# Mutating a minibinder against a plasmid maintenance system killer protein

The target is a plasmid maintenance system killer protein from Candidatus Fraserbacteria, or possibly one domain of it.

Target sequence: MVTCLVAIRGFKDKGLRELFNHGRTGKIARSHYAKSLMILDFLNAMGDISDCYGRFEFHKLKGKRKGEYAMSISGNYRICFKWDGKDVYDLQYKDYH

Starting minibinder: MVKIYIEKIKKEAQNFDPDFKVEVTEVKASGDIYYYRVDIKDKNGNVLYRLYLFENFDGQKEEQFQTFLIFIRKLKKAAQ

Predicted complex (target, then binder):
Amino acid sequence: MVTCLVAIRGFKDKGLRELFNHGRTGKIARSHYAKSLMILDFLNAMGDISDCYGRFEFHKLKGKRKGEYAMSISGNYRICFKWDGKDVYDLQYKDYH
Amino acid sequence: MVKIYIEKIKKEAQNFDPDFKVEVTEVKASGDIYYYRVDIKDKNGNVLYRLYLFENFDGQKEEQFQTFLIFIRKLKKAAQ
């Protein structure tokens, strides 16, 4: 049986999709590859959103981004995503100035 | 130290299911190995899990191993 675990359903960010699928992209700094792939691999492996607690500075976003979550890559860079009760989706690589 | 983590991953995967295959691919940049892609496959060749190991990033391999253990625990729960 192919896994029934949480899976990344889709990316809003082409750079993250390329990085996740191929291990490289021209759109994300190479210094962020290791951390970004750790986060992506975790999101693809986790069984439920509660597995995110205490990992990668996981937190809910507020205001206009209510319903979204974030995990920290480095400095002001984050991976943002949504959760529909089963899968993570709309993954984005964001720089918060 | 990537070799050590590859062996740990192989052991855990095959302890869960002896038919799992662990495939390691070297990913190069400018002719040198940049990192390793590790695929966990079932007996039919389907990739069940993929992770990346970087030789020169402190703590990265351990974090990837811990994430892999989360995947294994979820498989164990699903099998019950």
């Amino acid at each position: 049986m192919v896994t029934c675990l949480v899976a990344i359903r889709g990316f809003k960010d082409k750079g993250l999709r390329e990085l996740f699928n191929h291990g490289r992209t021209g759109k994300i700094a190479r210094s962020h590859y290791a951390k970004s792939l750790m986060i992506l691999d975790f999101l693809n492996a986790m069984g439920d959103i509660s597995d995110c607690y205490g990992r990668f500075e996981f937190h809910k976003l507020k205001g206009k981004r209510k319903g979204e979550y974030a995990m920290s890559i480095s400095g002001n860079y984050r991976i943002c995503f949504k959760w529909d009760g089963k899968d993570v989706y709309d993954l984005q690589y964001k720089d918060y100035h | 130290m990537v070799k050590i983590y590859i062996e740990k991953i192989k052991k855990e995967a095959q302890n869960f299911d002896p038919d799992f295959k662990v495939e390691v691919t070297e990913v190069k940049a400018s002719g040198d190995i940049y990192y390793y892609r590790v695929d966990i496959k079932d007996k039919n060749g389907n990739v069940l899990y993929r992770l990346y190991l970087f030789e020169n990033f402190d703590g990265q391999k351990e974090e990837q191993f811990q994430t892999f253990l989360i995947f294994i625990r979820k498989l164990k729960k699903a099998a019950q």

All structures and effects on binding described here are computational predictions, and none was measured.

## 1. L51→R and F71→L

In the binder's third strand, L51 grazed target D41, while F71 in its second helix packed against target L5. Replacing both was predicted to impair binding severely, and the mutant could not be docked with confidence. A new charge on the strand or a smaller hydrophobic group on the helix could have been responsible. The starting design remained the current lead.

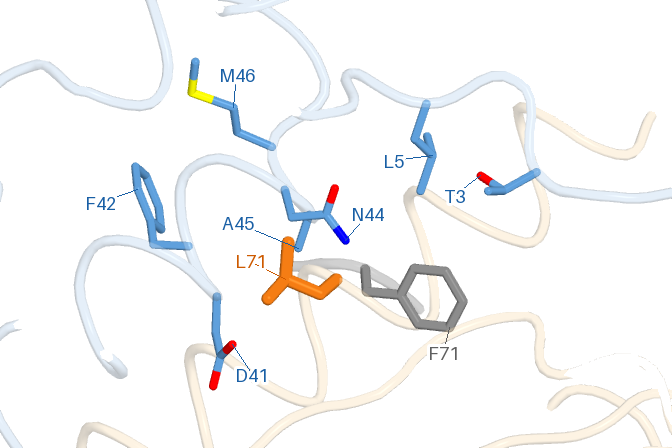
F71→L overlaid on the earlier design's pose near target L5 and A45, with the old side chain gray, the new one orange and target residues blue. The close-ups each come from a single predicted structure, whose polar contacts are dashed; the discussion ignores those that don't recur across predictions.

## 2. F71→D

This mutant changed only the binder's F71, the ring resting on target L5. It ranked lower than the current lead and had no reliable pose. Aspartate is short and charged, so it probably could not cover a leucine as phenylalanine had.

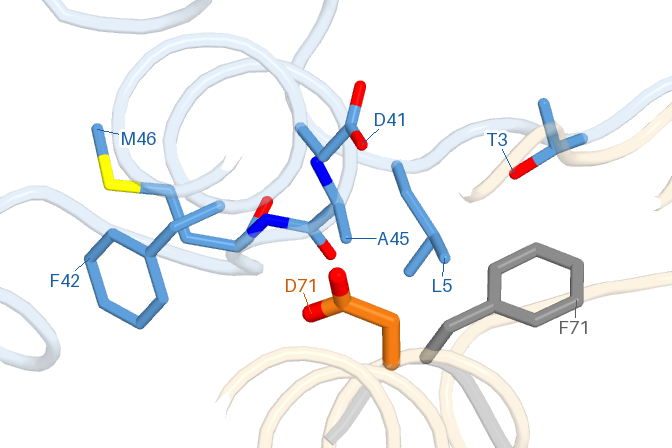
F71→D overlaid on the earlier design's pose, beside target T3, L5 and A45.

## 3. Q60→N

Binder Q60, in the second helix, lay against target M38. Shortening it to asparagine was computed to be unfavorable, and the placement of the binder became uncertain. The amide was preserved, which suggests that glutamine's extra methylene mattered, perhaps for reaching the methionine.

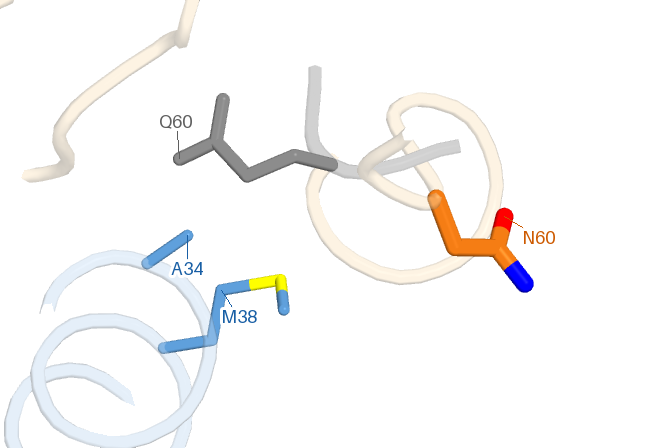
Q60→N with target A34 and M38.

## 4. T67→S

Further along that helix, binder T67 packed against target F42. Predicted affinity fell with serine, and no dependable complex emerged. Serine keeps threonine's hydroxyl but lacks its methyl group, a small nonpolar surface that may have suited the target's aromatic ring.

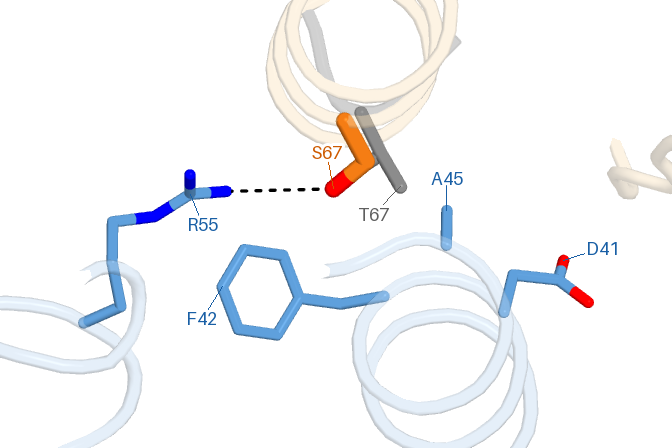
T67→S with target D41, F42, A45 and R55.

## 5. R50→I and K74→V

The binder's R50, in the third strand, made only glancing contact with target N21 and D41. Its K74, late in the second helix, lay against target L5 and G47. The double mutant ranked lower and lacked a trustworthy pose. Both mutations exchanged a long, positive side chain for a short, branched one, so lost reach or charge at either site could explain the result.

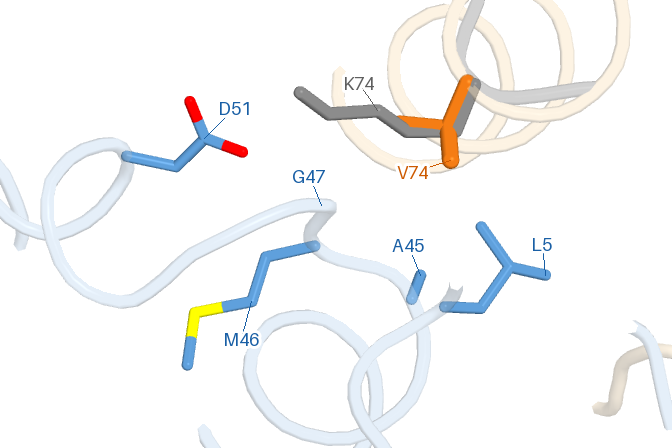
K74→V with target L5, A45, M46 and G47.

## 6. N46→M and F71→S

Binder N46 sat in a loop with no consistent target contact, whereas binder F71 leaned on target L5. Together, these mutations were computed to be strongly unfavorable, leaving the binding mode unresolved. Serine would have removed most of the nonpolar surface at position 71, although a cost from the loop mutation could not be excluded.

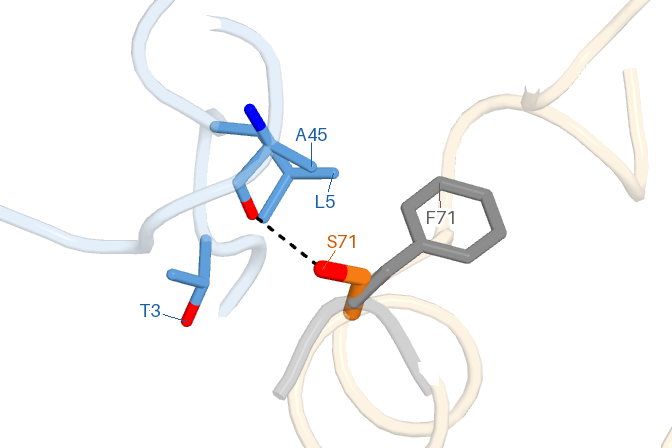
F71→S with target T3, L5 and A45.

## 7. F71→H

Here histidine replaced the binder phenylalanine that contacted target L5. The mutation was predicted to impair binding, and the model found no convincing pose. Histidine is aromatic but smaller and more polar. Taken with the other replacements, this suggested that position 71 needed both bulk and hydrophobicity in the starting design.

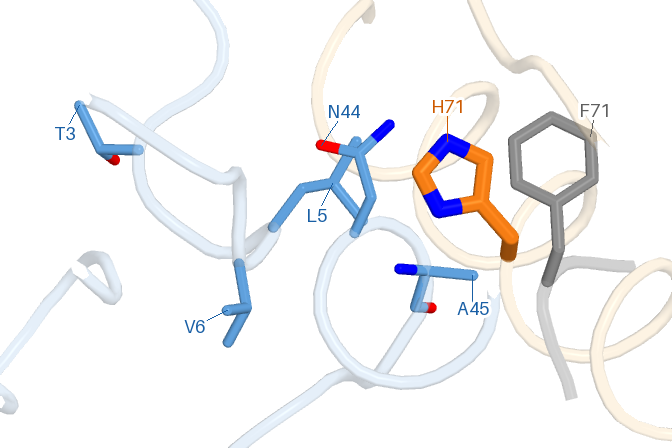
F71→H with target T3, L5, V6 and A45.

## 8. Y52→L and F57→Y

Binder Y52, in the third strand, hydrogen-bonded to the backbone of target F20 and packed against target G23 and L37. Binder F57, in the following loop, touched target A34. Predicted affinity fell sharply, and the mutant had no well-defined position on the target. Leucine cannot supply tyrosine's side-chain hydrogen bond, a plausible cause, but the hydroxyl added at position 57 was not tested separately.

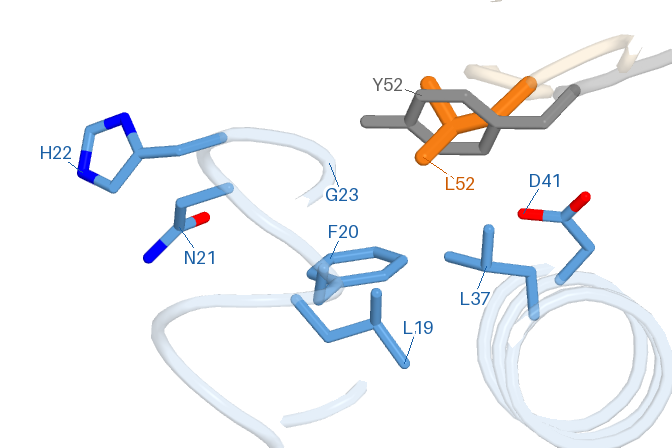
Y52→L with target F20, G23, L37 and D41.

## 9. K74→L and L75→H

Near the end of the binder's second helix, K74 contacted target L5 and G47, while L75 had no persistent partner on the target. This mutant ranked far lower, with no credible docking arrangement. Removing lysine's amine or making position 75 more polar may have disturbed this end of the helix, and the pair could not distinguish those possibilities.

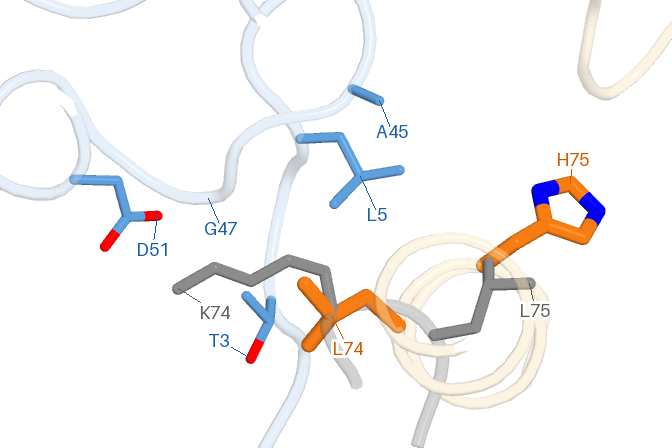
K74→L and L75→H with target T3, L5, A45 and G47.

## 10. E63→F

Binder E63, in the second helix, packed against target M38 and formed a salt bridge with target R55. Phenylalanine was predicted to improve binding greatly, and this mutant became the current lead.

F63 kept the M38 contact and also reached target F42 and F56. Elsewhere, binder Y49 gained a hydrogen bond to the backbone of target D41 and packing against target N44, while binder L51 settled against D41. The methionine and phenylalanines offered a hydrophobic patch, and covering it with a ring was probably worth more than the salt bridge. Exposed ion pairs often contribute little because water competes for both charges.

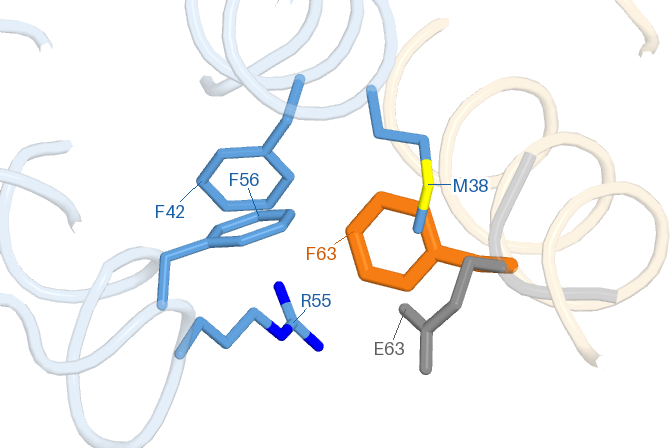
E63→F with target M38, F42, R55 and F56.

## 11. R50→K

In the current lead, binder R50 hydrogen-bonded to the backbone of target N21. Lysine left predicted affinity essentially unchanged, and the mutant was not adopted.

K50 packed against target F20, hydrogen-bonded to its backbone and formed a salt bridge with target D41. Binder R37 took over the bond to N21. However, binder Y49 lost its hold on target D41, N44 and A45, so gains and losses may have canceled.

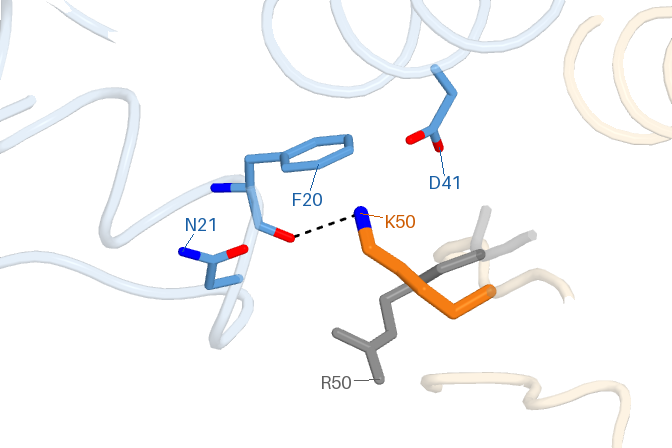
R50→K with target F20, N21 and D41.

## 12. Y52→M

Binder Y52 now hydrogen-bonded to the backbones of target F20 and G23 and packed against G23 and L37. Its own backbone bonded to target D41. Methionine here was computed to be highly unfavorable.

M52 retained the L37 packing and the main-chain bond to D41 but lost the interactions with F20 and G23. Binder Y49 also lost contact with target N44, and binder L51 with D41. Hydrophobic bulk alone appeared insufficient: tyrosine's rigid ring probably held its hydroxyl where it could meet the target backbone.

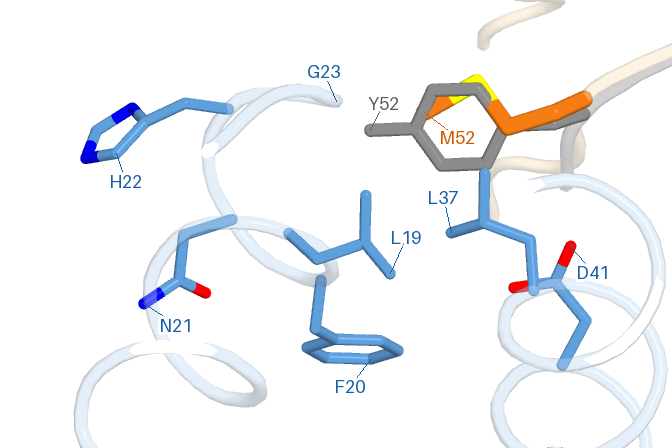
Y52→M with target F20, G23, L37 and D41.

## 13. I70→V

Binder I70, in the second helix, packed against target F42 and A45. With valine, predicted affinity fell steeply.

V70 no longer reached F42 and only brushed target A45 and M46. Binder Y49 and L51 also lost their interactions with target D41, and Y49 came away from target N44. Valine is just one carbon smaller, so the size of the effect suggested a close fit that helped seat the neighboring strand too.

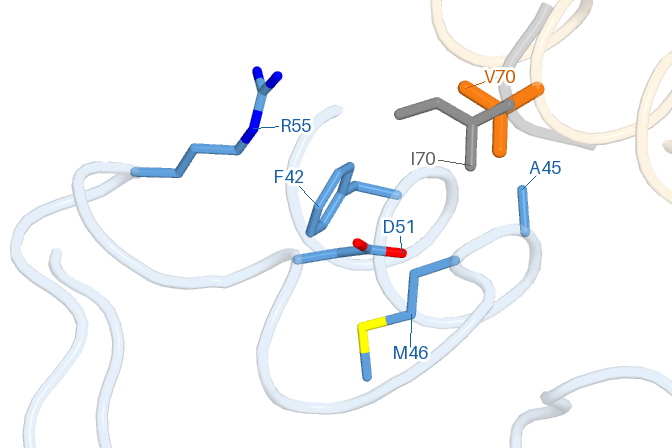
I70→V with target F42, A45 and M46.

## 14. Y35→L and Y52→F

Binder Y35, in the second strand, hydrogen-bonded to the backbone of target G23. Binder Y52 bonded to target F20, G23 and D41 and packed against G23 and L37. The mutant ranked far below the current lead.

L35 scarcely reached G23, and F52 packed against target H22, G23 and L37 without hydrogen bonds. Binder Q64 gained packing against D41, but binder Y49 lost its contacts with target D41, N44 and A45. Removing both hydroxyls likely loosened the grip on the target backbone, though neither mutation could be blamed individually.

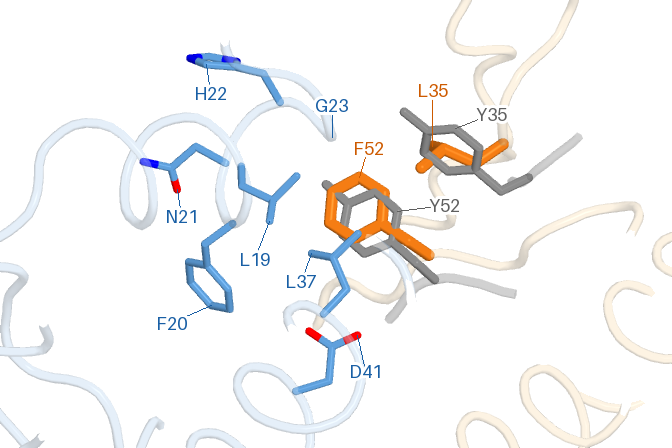
Y35→L and Y52→F with target F20, H22, G23 and L37.

## 15. Y49→F

In the third strand, binder Y49 hydrogen-bonded to the backbone of target D41 and packed against target N44 and A45. Removing its hydroxyl was computed to be about neutral, so the current lead stood.

F49 preserved the packing, and binder T67 gained contact with D41. The ring seemed to be the useful part of this tyrosine, with its hydrogen bond dispensable.

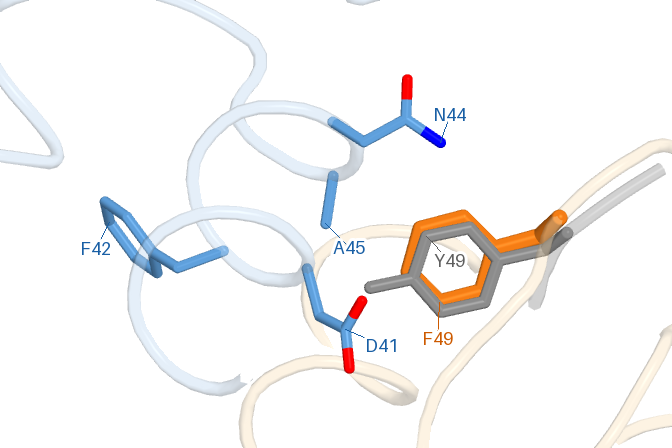
Y49→F with target D41, N44 and A45.

## 16. F20→Y and L51→Q

The binder's own F20 lay in a loop without lasting target contact, and its L51 packed against target D41. This pair was predicted to impair binding.

Y20 made no steady contact either, and Q51 still packed against D41. Binder S30, Y35 and R37 gained contacts with target R30, L37 and N21, respectively. Meanwhile, binder Y49 lost target D41 and N44, and binder F54 lost target Y33. These scattered shifts did not clearly explain the decline or assign it to either mutation.

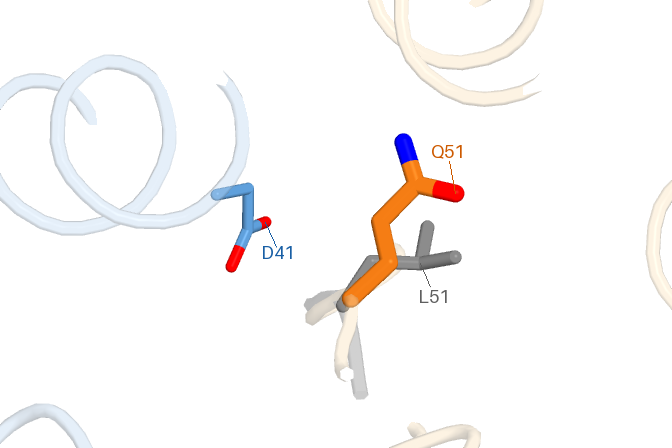
L51→Q with target D41.

## 17. Y49→F and R50→K

This mutant combined two mutations tried separately on the current lead. Binder Y49 had contacted target D41, N44 and A45, and binder R50 had bonded to the backbone of target N21. Predicted affinity rose, making this the current lead, with F63 retained.

K50 again engaged target F20 and formed the salt bridge with D41, but this time the ring at position 49 stayed against N44 and A45. Binder R37 bonded to N21, and binder T67 packed against D41. Each mutation had been neutral alone, so the gain belonged to the combination. Without a hydroxyl to accommodate, F49 may have coexisted more easily with lysine's new interactions.

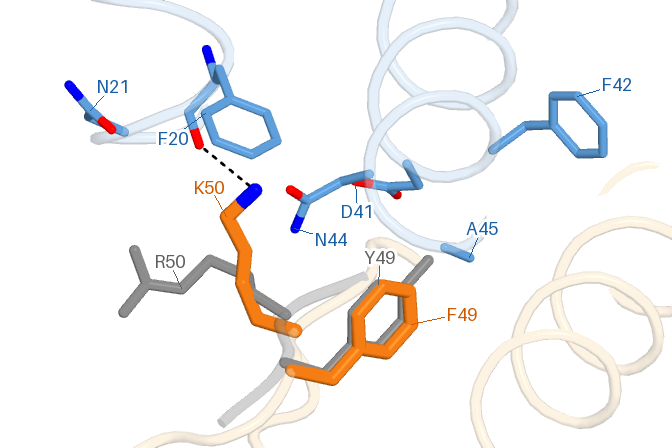
Y49→F and R50→K with target F20, D41, N44 and A45.

## 18. L51→Q

Binder L51, packed against target D41, was now mutated alone. The mutant ranked lower and was set aside.

Q51 made only marginal contact with D41. Binder I70 gained target M46, but binder I33, F49 and F57 lost target R30, N44 and A34, respectively. Glutamine had also accompanied a decline in mutant 16, where it kept its D41 contact. Leucine may therefore have mattered more for supporting the strand's position than for that contact itself.

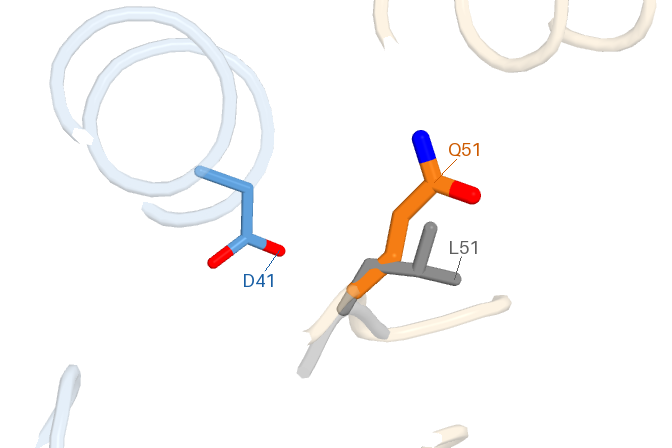
L51→Q with target D41.

## 19. D19→E

Binder D19 occupied a loop and had no stable contact with the target. With glutamate, the design ranked about the same, and the mutation was not carried forward. E19 formed no stable contact either, so preserving the charge at this site probably left the interface undisturbed.

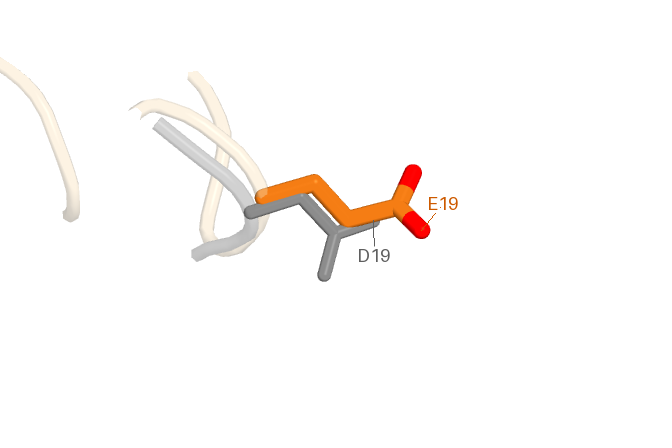
D19→E, with no target residue close enough to be drawn.

## The final design and what this target wants

The best design was mutant 17, carrying Y49→F, R50→K and E63→F. It ranked far higher than the start and had a confidently predicted interface.

Final sequence: MVKIYIEKIKKEAQNFDPDFKVEVTEVKASGDIYYYRVDIKDKNGNVLFKLYLFENFDGQKEFQFQTFLIFIRKLKKAAQ

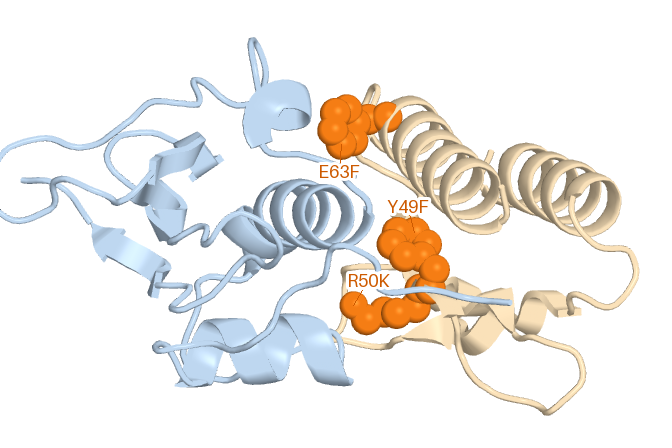
The whole final complex, with the target pale blue, the binder pale orange and side chains that differ from the start as orange spheres.

The predictions favored close nonpolar packing from the binder's second helix: an aromatic ring at 63 against target M38, F42 and F56, and isoleucine at 70 against target F42 and A45. In the starting design, they also preferred glutamine at 60, threonine at 67 and phenylalanine at 71, although F71 was not among the final contacts. Binder K74 ended up hydrogen-bonding to the backbones of target V6, N44, A45 and M46, but was never mutated alone.

On the binder's sheet, the predictions favored tyrosine at 52, which combined packing against target L37 with hydrogen bonds to the backbones of target F20 and G23. Binder Y35 also bonded to G23, though its contribution was not isolated. Leucine was preferred at 51, along with the pairing of phenylalanine at 49, against target N44 and A45, and lysine at 50, beside target F20 and D41.

The predictions argued against shortening side chains at binder positions 60, 67 and 70, placing polar residues at 51 or 71, and giving up the tyrosine at 52. Above all, they favored covering the target's hydrophobic patch around F42, even at the cost of a salt bridge.